Scientist: How does a small protein grip a long helix whose greasy side chains are interspersed with charged ones? That is the problem posed by our target, a DUF3618 domain-containing protein.

Target: MTATETEEVVLELERLRRSVDVGFATTRGDLALLLQRADQTDKTLDEHETRIEALERTRWPLPSLAAATSCLALALTVWQSLGR

Starting minibinder: SHARRAAVAAYLAEAESIYMGEFRQYLKNKKLLEDLEKTAPDDLKKDVKALQKRSADEMKDLTKLYKSTAKKIEAAA

In silico complex, binder last:
């Protein structure tokens, strides 16, 4: 094997080493960042659900035309989705 | 709760995409390392085998991390 062929193998090995090291480190970071975003979204949704529950309780005795209209629209949408 | 389930599904899909992207790169590197081992001089075969082992060990650890991450995302639902 010539010195040039040995240098090519060394360069390819080093390229593969960097690919392995960078790839796994980057992927671990991406997963960690994703988990952080999921946790923040969960906290935001908890806050919104608390506010929605409070609004529903406050507005619970308010049967309105909008509520009746929404139910009718949903029924028509489901009926159309069934192919009727 | 519908918004919560939709957010969880989106995060699980993204986690799977990230993990599968690296798994495909691992398989590509595994094949390249196998090919390199065939052509490497005896002096370098030890180094090639060491990288093969490290890559496999890293992939195993990443799989554990992915499963743990997915479990935590599901628990957020």

Colleague: It has to cover the hydrocarbon while accommodating the charges, here with two helices laid along the target. All structures and binding effects are computed estimates that only experiments could confirm.

Scientist: Binder Tyr11 lies against target Leu34, Arg37, Ala38 and Thr41, hydrogen bonding to the last. If Y11W were made, would binding suffer?

Colleague: Yes, it is predicted to. Tryptophan keeps only Ala38 and Thr41, without the hydrogen bond, so the larger ring probably fits poorly. The starting design remains the running best.

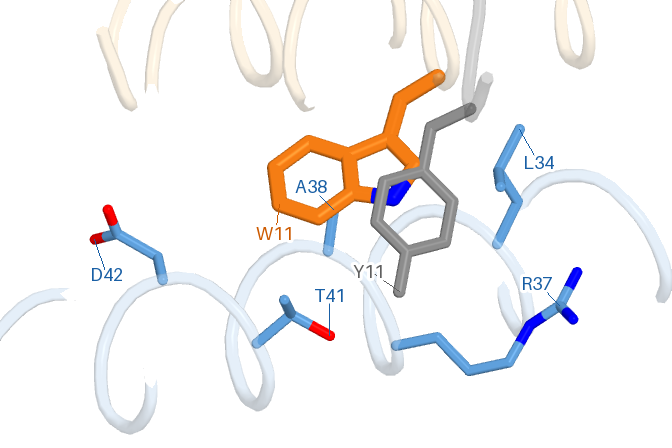
Y11W beside target Leu34, Arg37, Ala38 and Thr41, with the old side chain gray, the new one orange and target residues blue. Only one of the repeated predictions is pictured each time, with dashes for its possible hydrogen bonds; the text counts only contacts that most of the models share.

Scientist: Binder Ser55 touches target Val20. Changing it along with Tyr11, how does Y11F+S55F affect recognition?

Colleague: Predicted recognition suffers, and the mutant has no reliable placement on the target. A ring might crowd the space serine occupies, but either replacement could be responsible.

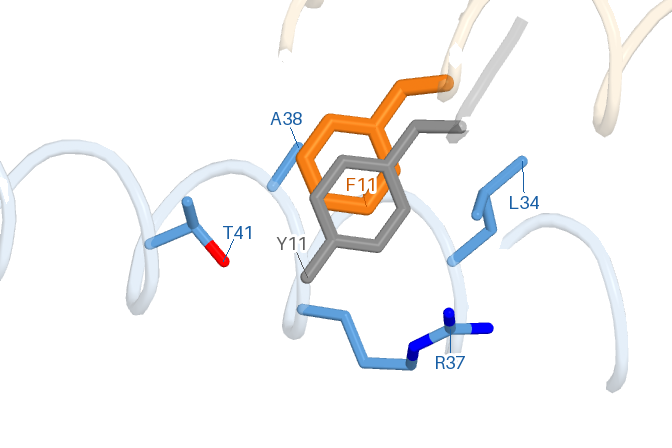
Y11F with target Leu34, Arg37, Ala38 and Thr41.

Scientist: Binder Leu33 rests on target Leu16. Briefly, what is the expected effect of L33K?

Colleague: It is expected to diminish binding. Lysine only grazes target Leu16 and Val20, so lost packing may contribute.

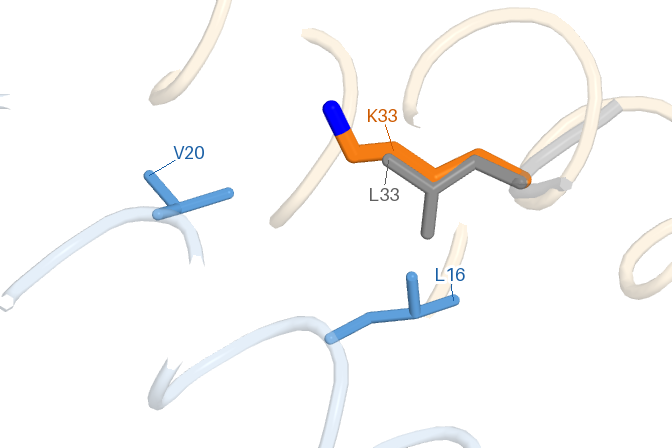
L33K near target Leu16 and Val20.

Scientist: At those same binder positions, describe how Y11F+L33D binds compared with the running best.

Colleague: More tightly, by prediction, and it becomes the running best. Phe11 keeps tyrosine's packing without the hydrogen bond, and Asp33 still touches target Leu16, so leucine is dispensable there. Binder Asn29 trades its hydrogen bond to target Ser19 for contact with Leu16 and Val20, while binder Val48 reaches target Leu13. That resettling may help, but neither replacement can be credited alone.

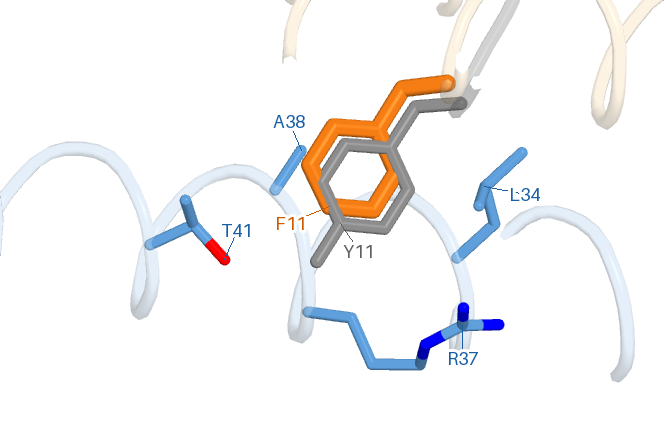
Y11F against target Leu34, Arg37, Ala38 and Thr41.

Scientist: Binder Ile18 contacts target Asp30 and Leu31, while binder Glu58 lies on target Phe24, near the like charge of Asp21. Would I18V+E58H hurt binding?

Colleague: Yes, in the model. His58 keeps Phe24 and hydrogen bonds to Asp21, and Val18 exchanges Asp30 for Thr27. But binder Glu22 and Tyr26 leave Phe24, and binder Asn29 leaves Leu16. The lost packing may outweigh the new bond.

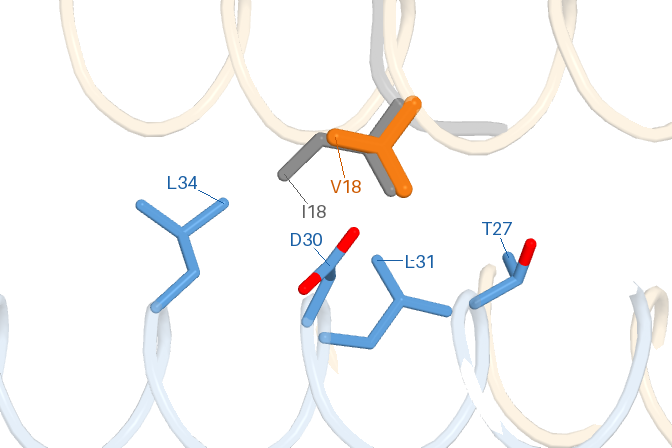
I18V among target Thr27, Asp30, Leu31 and Leu34.

Scientist: Pro41, in the binder's loop, touches target Met1 and Val9, and binder Leu65 meets target Arg28 and Leu31. What does P41K+L65Y do to recognition?

Colleague: Predicted recognition suffers greatly, and no trustworthy complex emerges. Losing proline could loosen the turn, or tyrosine could be too bulky, but both are conjecture.

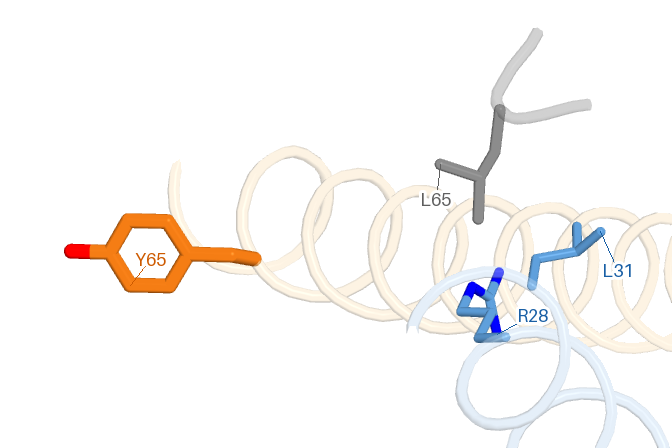
L65Y laid onto the earlier design's pose, near target Arg28 and Leu31.

Scientist: Binder Leu32 touches target Leu16. Binder Arg54 forms a salt bridge with target Asp21 but lies against positively charged Arg17. What should I expect from L32I+R54K?

Colleague: Essentially no effect on binding is expected, so the running best stands. Ile32 keeps Leu16, and Lys54 keeps the salt bridge while leaving Arg17. The useful chemistry seems preserved.

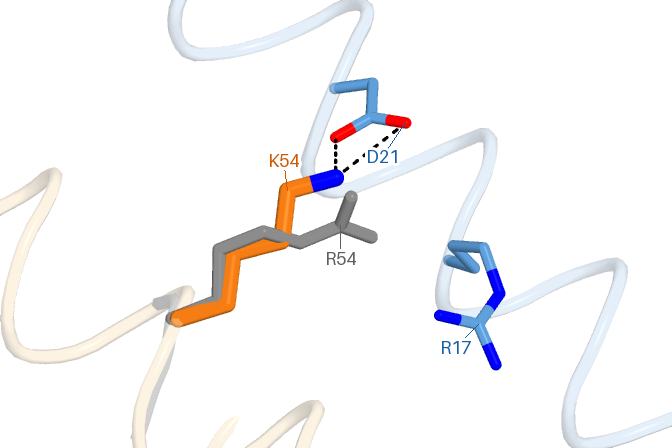
R54K with target Arg17 and Asp21.

Scientist: Binder Ala13 has no persistent target contact. Changing it along with Leu32, how does A13Q+L32A compare?

Colleague: It is predicted to bind more tightly and becomes the running best. Gln13 makes no lasting contact either, and Ala32 still reaches target Leu16. Binder Asn29 regains its hydrogen bond to target Ser19, though it and binder Asp33 leave Leu16. Perhaps a smaller side chain lets the helices settle, but the contacts don't clearly explain the gain.

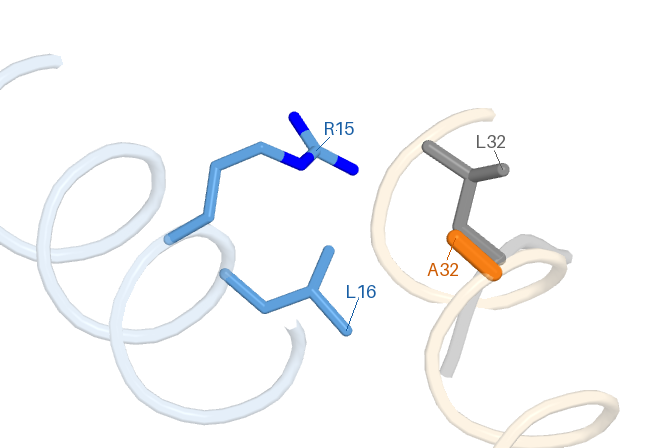
L32A beside target Arg15 and Leu16.

Scientist: Binder Arg4 forms salt bridges with target Asp42, Asp46 and Glu49 and touches Leu45. If it changed along with the loop proline, in R4Y+P41L, would binding suffer?

Colleague: Yes, severely, the prediction says, with no dependable binding arrangement. Tyrosine cannot supply the charge that acidic cluster presumably favors. Still, this mutant also lacks Pro41, like the earlier one carrying P41K, so the blame is uncertain.

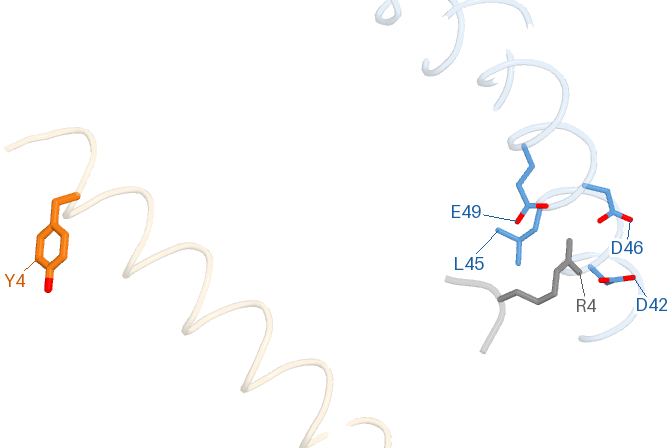
R4Y laid onto the earlier design's pose, near target Asp42, Leu45, Asp46 and Glu49.

Scientist: Binder Ala3 skims target Leu45, and binder Phe11 covers target Leu34, Arg37, Ala38 and Thr41. Help me understand the effect of A3L+F11A on recognition.

Colleague: It falls sharply in the model. Leu3 still only skims Leu45, Ala11 merely brushes Leu34, and binder Arg4 loses Leu45. Removing the ring is the likelier cause, since a methyl group cannot cover that patch.

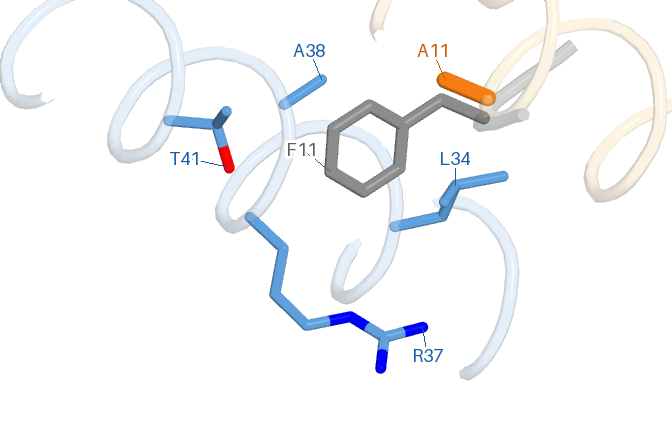
F11A facing target Leu34, Arg37, Ala38 and Thr41.

Scientist: Binder Ala76 touches target Asp42. What is the short answer on A76K?

Colleague: It is expected to enhance binding, and this mutant becomes the running best. Lysine lies along target Ala38, Asp39 and Asp42, forming salt bridges with the aspartates. Its long, positively tipped side chain appears to reach acids that alanine could not neutralize.

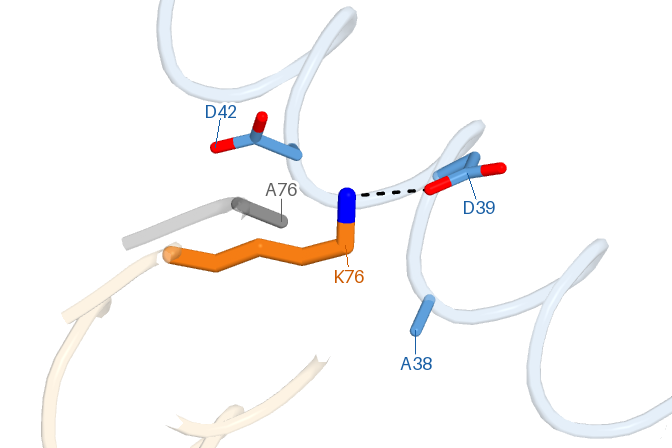
A76K with target Ala38, Asp39 and Asp42.

Scientist: Binder Leu51 sits among target Leu13, Leu16, Arg17 and Val20. Changing it and that new lysine, how does L51F+K76M compare with the running best?

Colleague: It binds more weakly in the prediction. Met76 retains the packing but cannot form salt bridges, and Phe51 loses Leu13 and Leu16. Binder Pro41 gains target Thr6, but binder Asn29 loses its hydrogen bond and Ser55 leaves target Val20. Lost charge pairing and poorer fit could each matter.

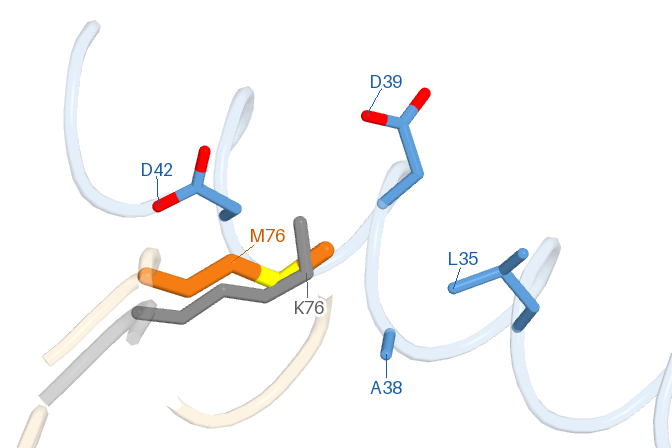
K76M near target Leu35, Ala38, Asp39 and Asp42.

Scientist: Binder Leu36 contacts target Val9, Glu12 and Leu13, and binder Arg4 still pairs with the acidic cluster. Would binding suffer with R4E+L36F?

Colleague: Yes, a large loss is predicted. Glu4 puts negative charge beside target Asp42, Asp46 and Glu49, and binder Lys76 loses its bridge to Asp42. Phe36 adds target Leu16, while binder Ala32 loses that contact and Val48 loses Leu13. Repulsion is the most plausible cause, though phenylalanine may contribute.

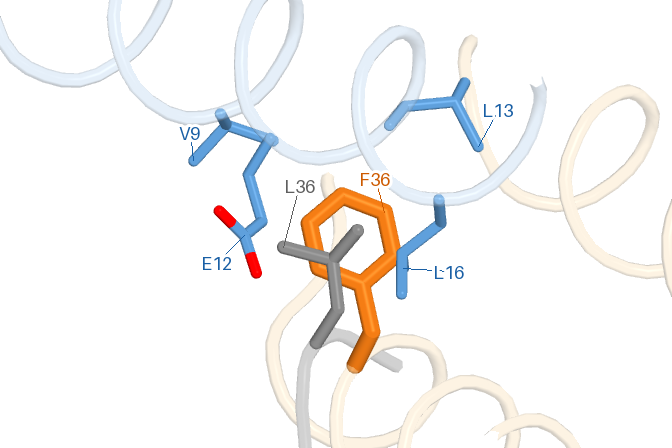
L36F among target Val9, Glu12, Leu13 and Leu16.

Scientist: Near Leu36, binder Thr39 lightly touches target Met1 and Val9. How does L36E+T39S affect recognition?

Colleague: Computed recognition suffers badly. Glu36 retains only target Glu12, another acid, and Ser39 just brushes Met1. Binder Tyr26 leaves Phe24, Pro41 leaves Val9, and Lys76 loses its Asp42 bridge. Putting a charge on a greasy patch probably unsettles the interface.

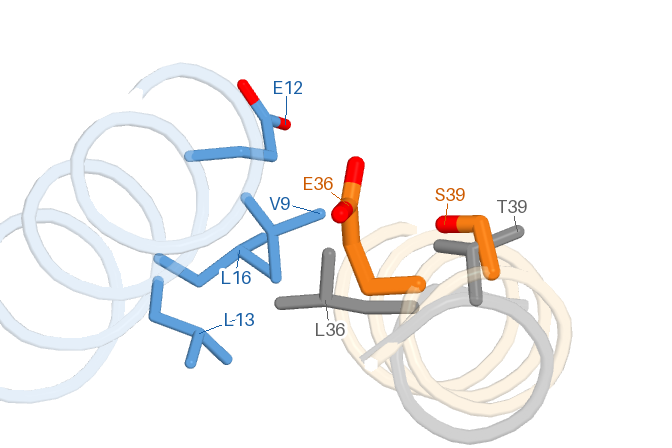
L36E+T39S near target Val9, Glu12, Leu13 and Leu16.

Scientist: Binder Ala15 is at the fringe of target Leu31 and Leu34. What is expected of A15K?

Colleague: Diminished binding is expected. Lysine gains packing on Leu34, but binder Lys76 loses its bridge to target Asp42. A long, charged side chain may sit awkwardly beside those leucines and shift the binder.

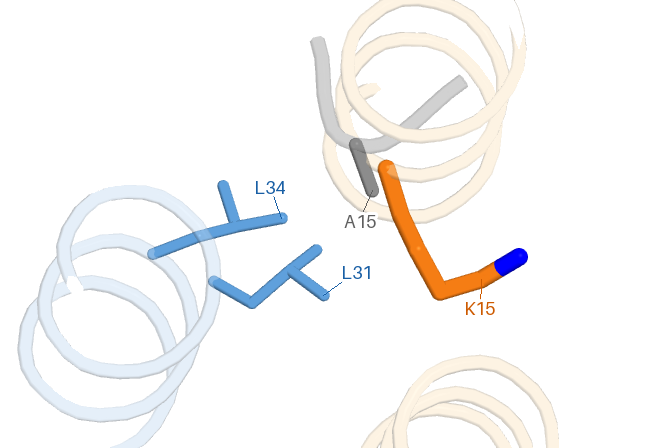
A15K beside target Leu31 and Leu34.

Scientist: Returning to binder Leu65, against target Arg28 and Leu31, describe how L65M binds.

Colleague: Much as the running best does, by prediction, so it is not carried forward. Methionine keeps those contacts and adds the target's Ala32. A flexible hydrophobic side chain seems to serve about equally well.

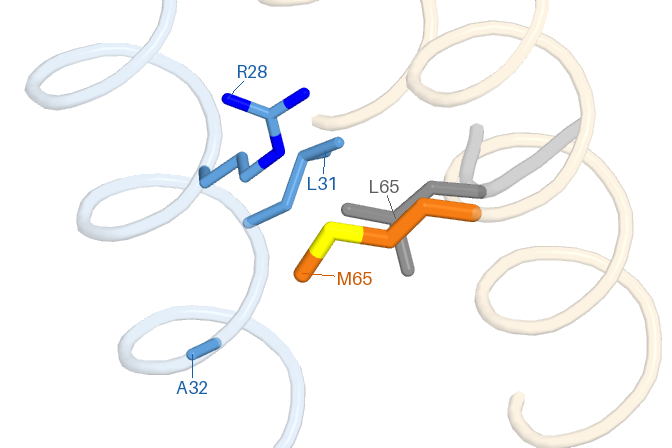
L65M with target Arg28, Leu31 and Ala32.

Scientist: Binder Glu22 touches target Gly23, Phe24 and Thr27, hydrogen bonding to the threonine. Changing it along with Phe11, would F11Y+E22Q harm binding?

Colleague: No, predicted binding holds steady, and the running best stays. Gln22 preserves glutamate's contacts, while Tyr11 keeps the ring's packing and restores the hydrogen bond to target Thr41. Neither the charge at 22 nor the hydroxyl at 11 seems decisive, unless their effects cancel.

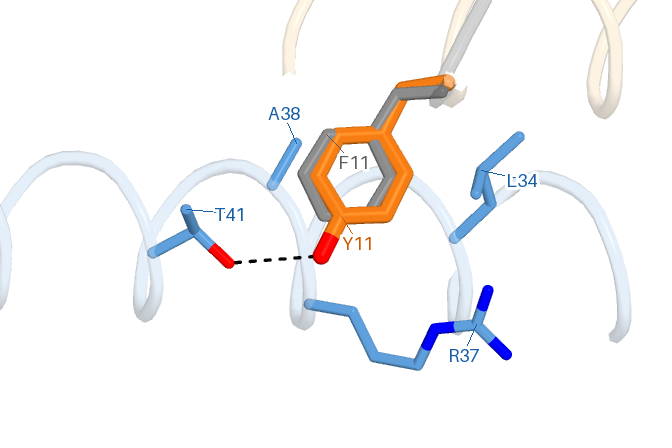
F11Y against target Leu34, Arg37, Ala38 and Thr41.

Scientist: Binder Met59 rests on target Phe24. What does M59L do to recognition?

Colleague: It looks essentially the same in the model, and methionine stays. Leucine also contacts Phe24, presumably offering a similar hydrophobic surface.

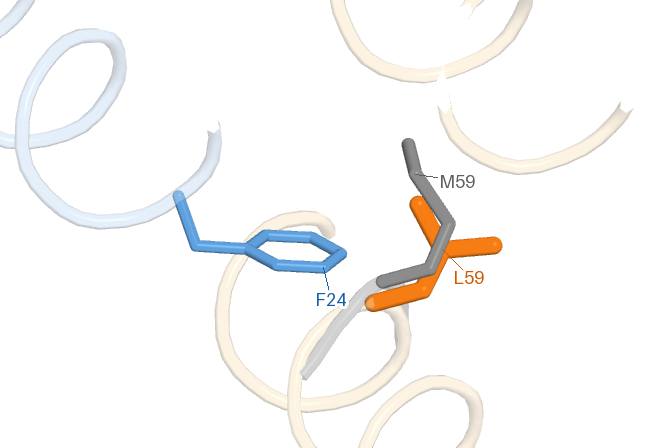
M59L beside target Phe24.

Scientist: Which design is best overall?

Colleague: The one carrying Y11F+A13Q+L32A+L33D+A76K. It is predicted to bind far better than the starting design, with a confidently modelled interface.

Final sequence: SHARRAAVAAFLQEAESIYMGEFRQYLKNKKADEDLEKTAPDDLKKDVKALQKRSADEMKDLTKLYKSTAKKIEAKA

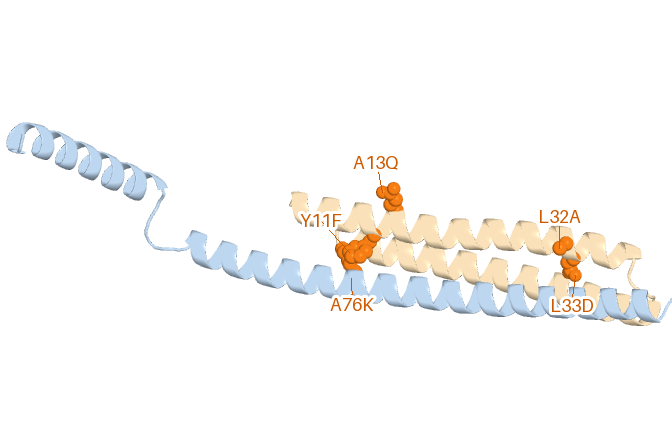
The final complex, with the target pale blue, the binder pale orange and side chains that differ from the start as orange spheres.

Scientist: So what does this target want from a binder?

Colleague: The predictions favor positive charge facing its acidic end: binder Lys76 for target Asp39 and Asp42, and Arg4 for Asp42, Asp46 and Glu49. Binder position 11 suits phenylalanine or tyrosine over target Leu34, Arg37, Ala38 and Thr41.

Along the hydrophobic stripe, they favor moderately sized nonpolar side chains: binder Leu36 and Leu51 around target Leu13, Ile18 and leucine or methionine at 65 on target Leu31, and methionine or leucine at 59 on target Phe24. Binder position 22 takes glutamate or glutamine to hydrogen bond with target Thr27, and 54 takes arginine or lysine for target Asp21. Alanine suffices at 32, and the loop's Pro41 is best retained.

They disfavor tryptophan at binder position 11 and lysine at 15 or 33. On evidence from paired replacements, also avoid alanine at 11, acids at 4 or 36, and aromatic rings at 51, 55 or 65. An added contact is worth little if packing or charge pairing is lost elsewhere.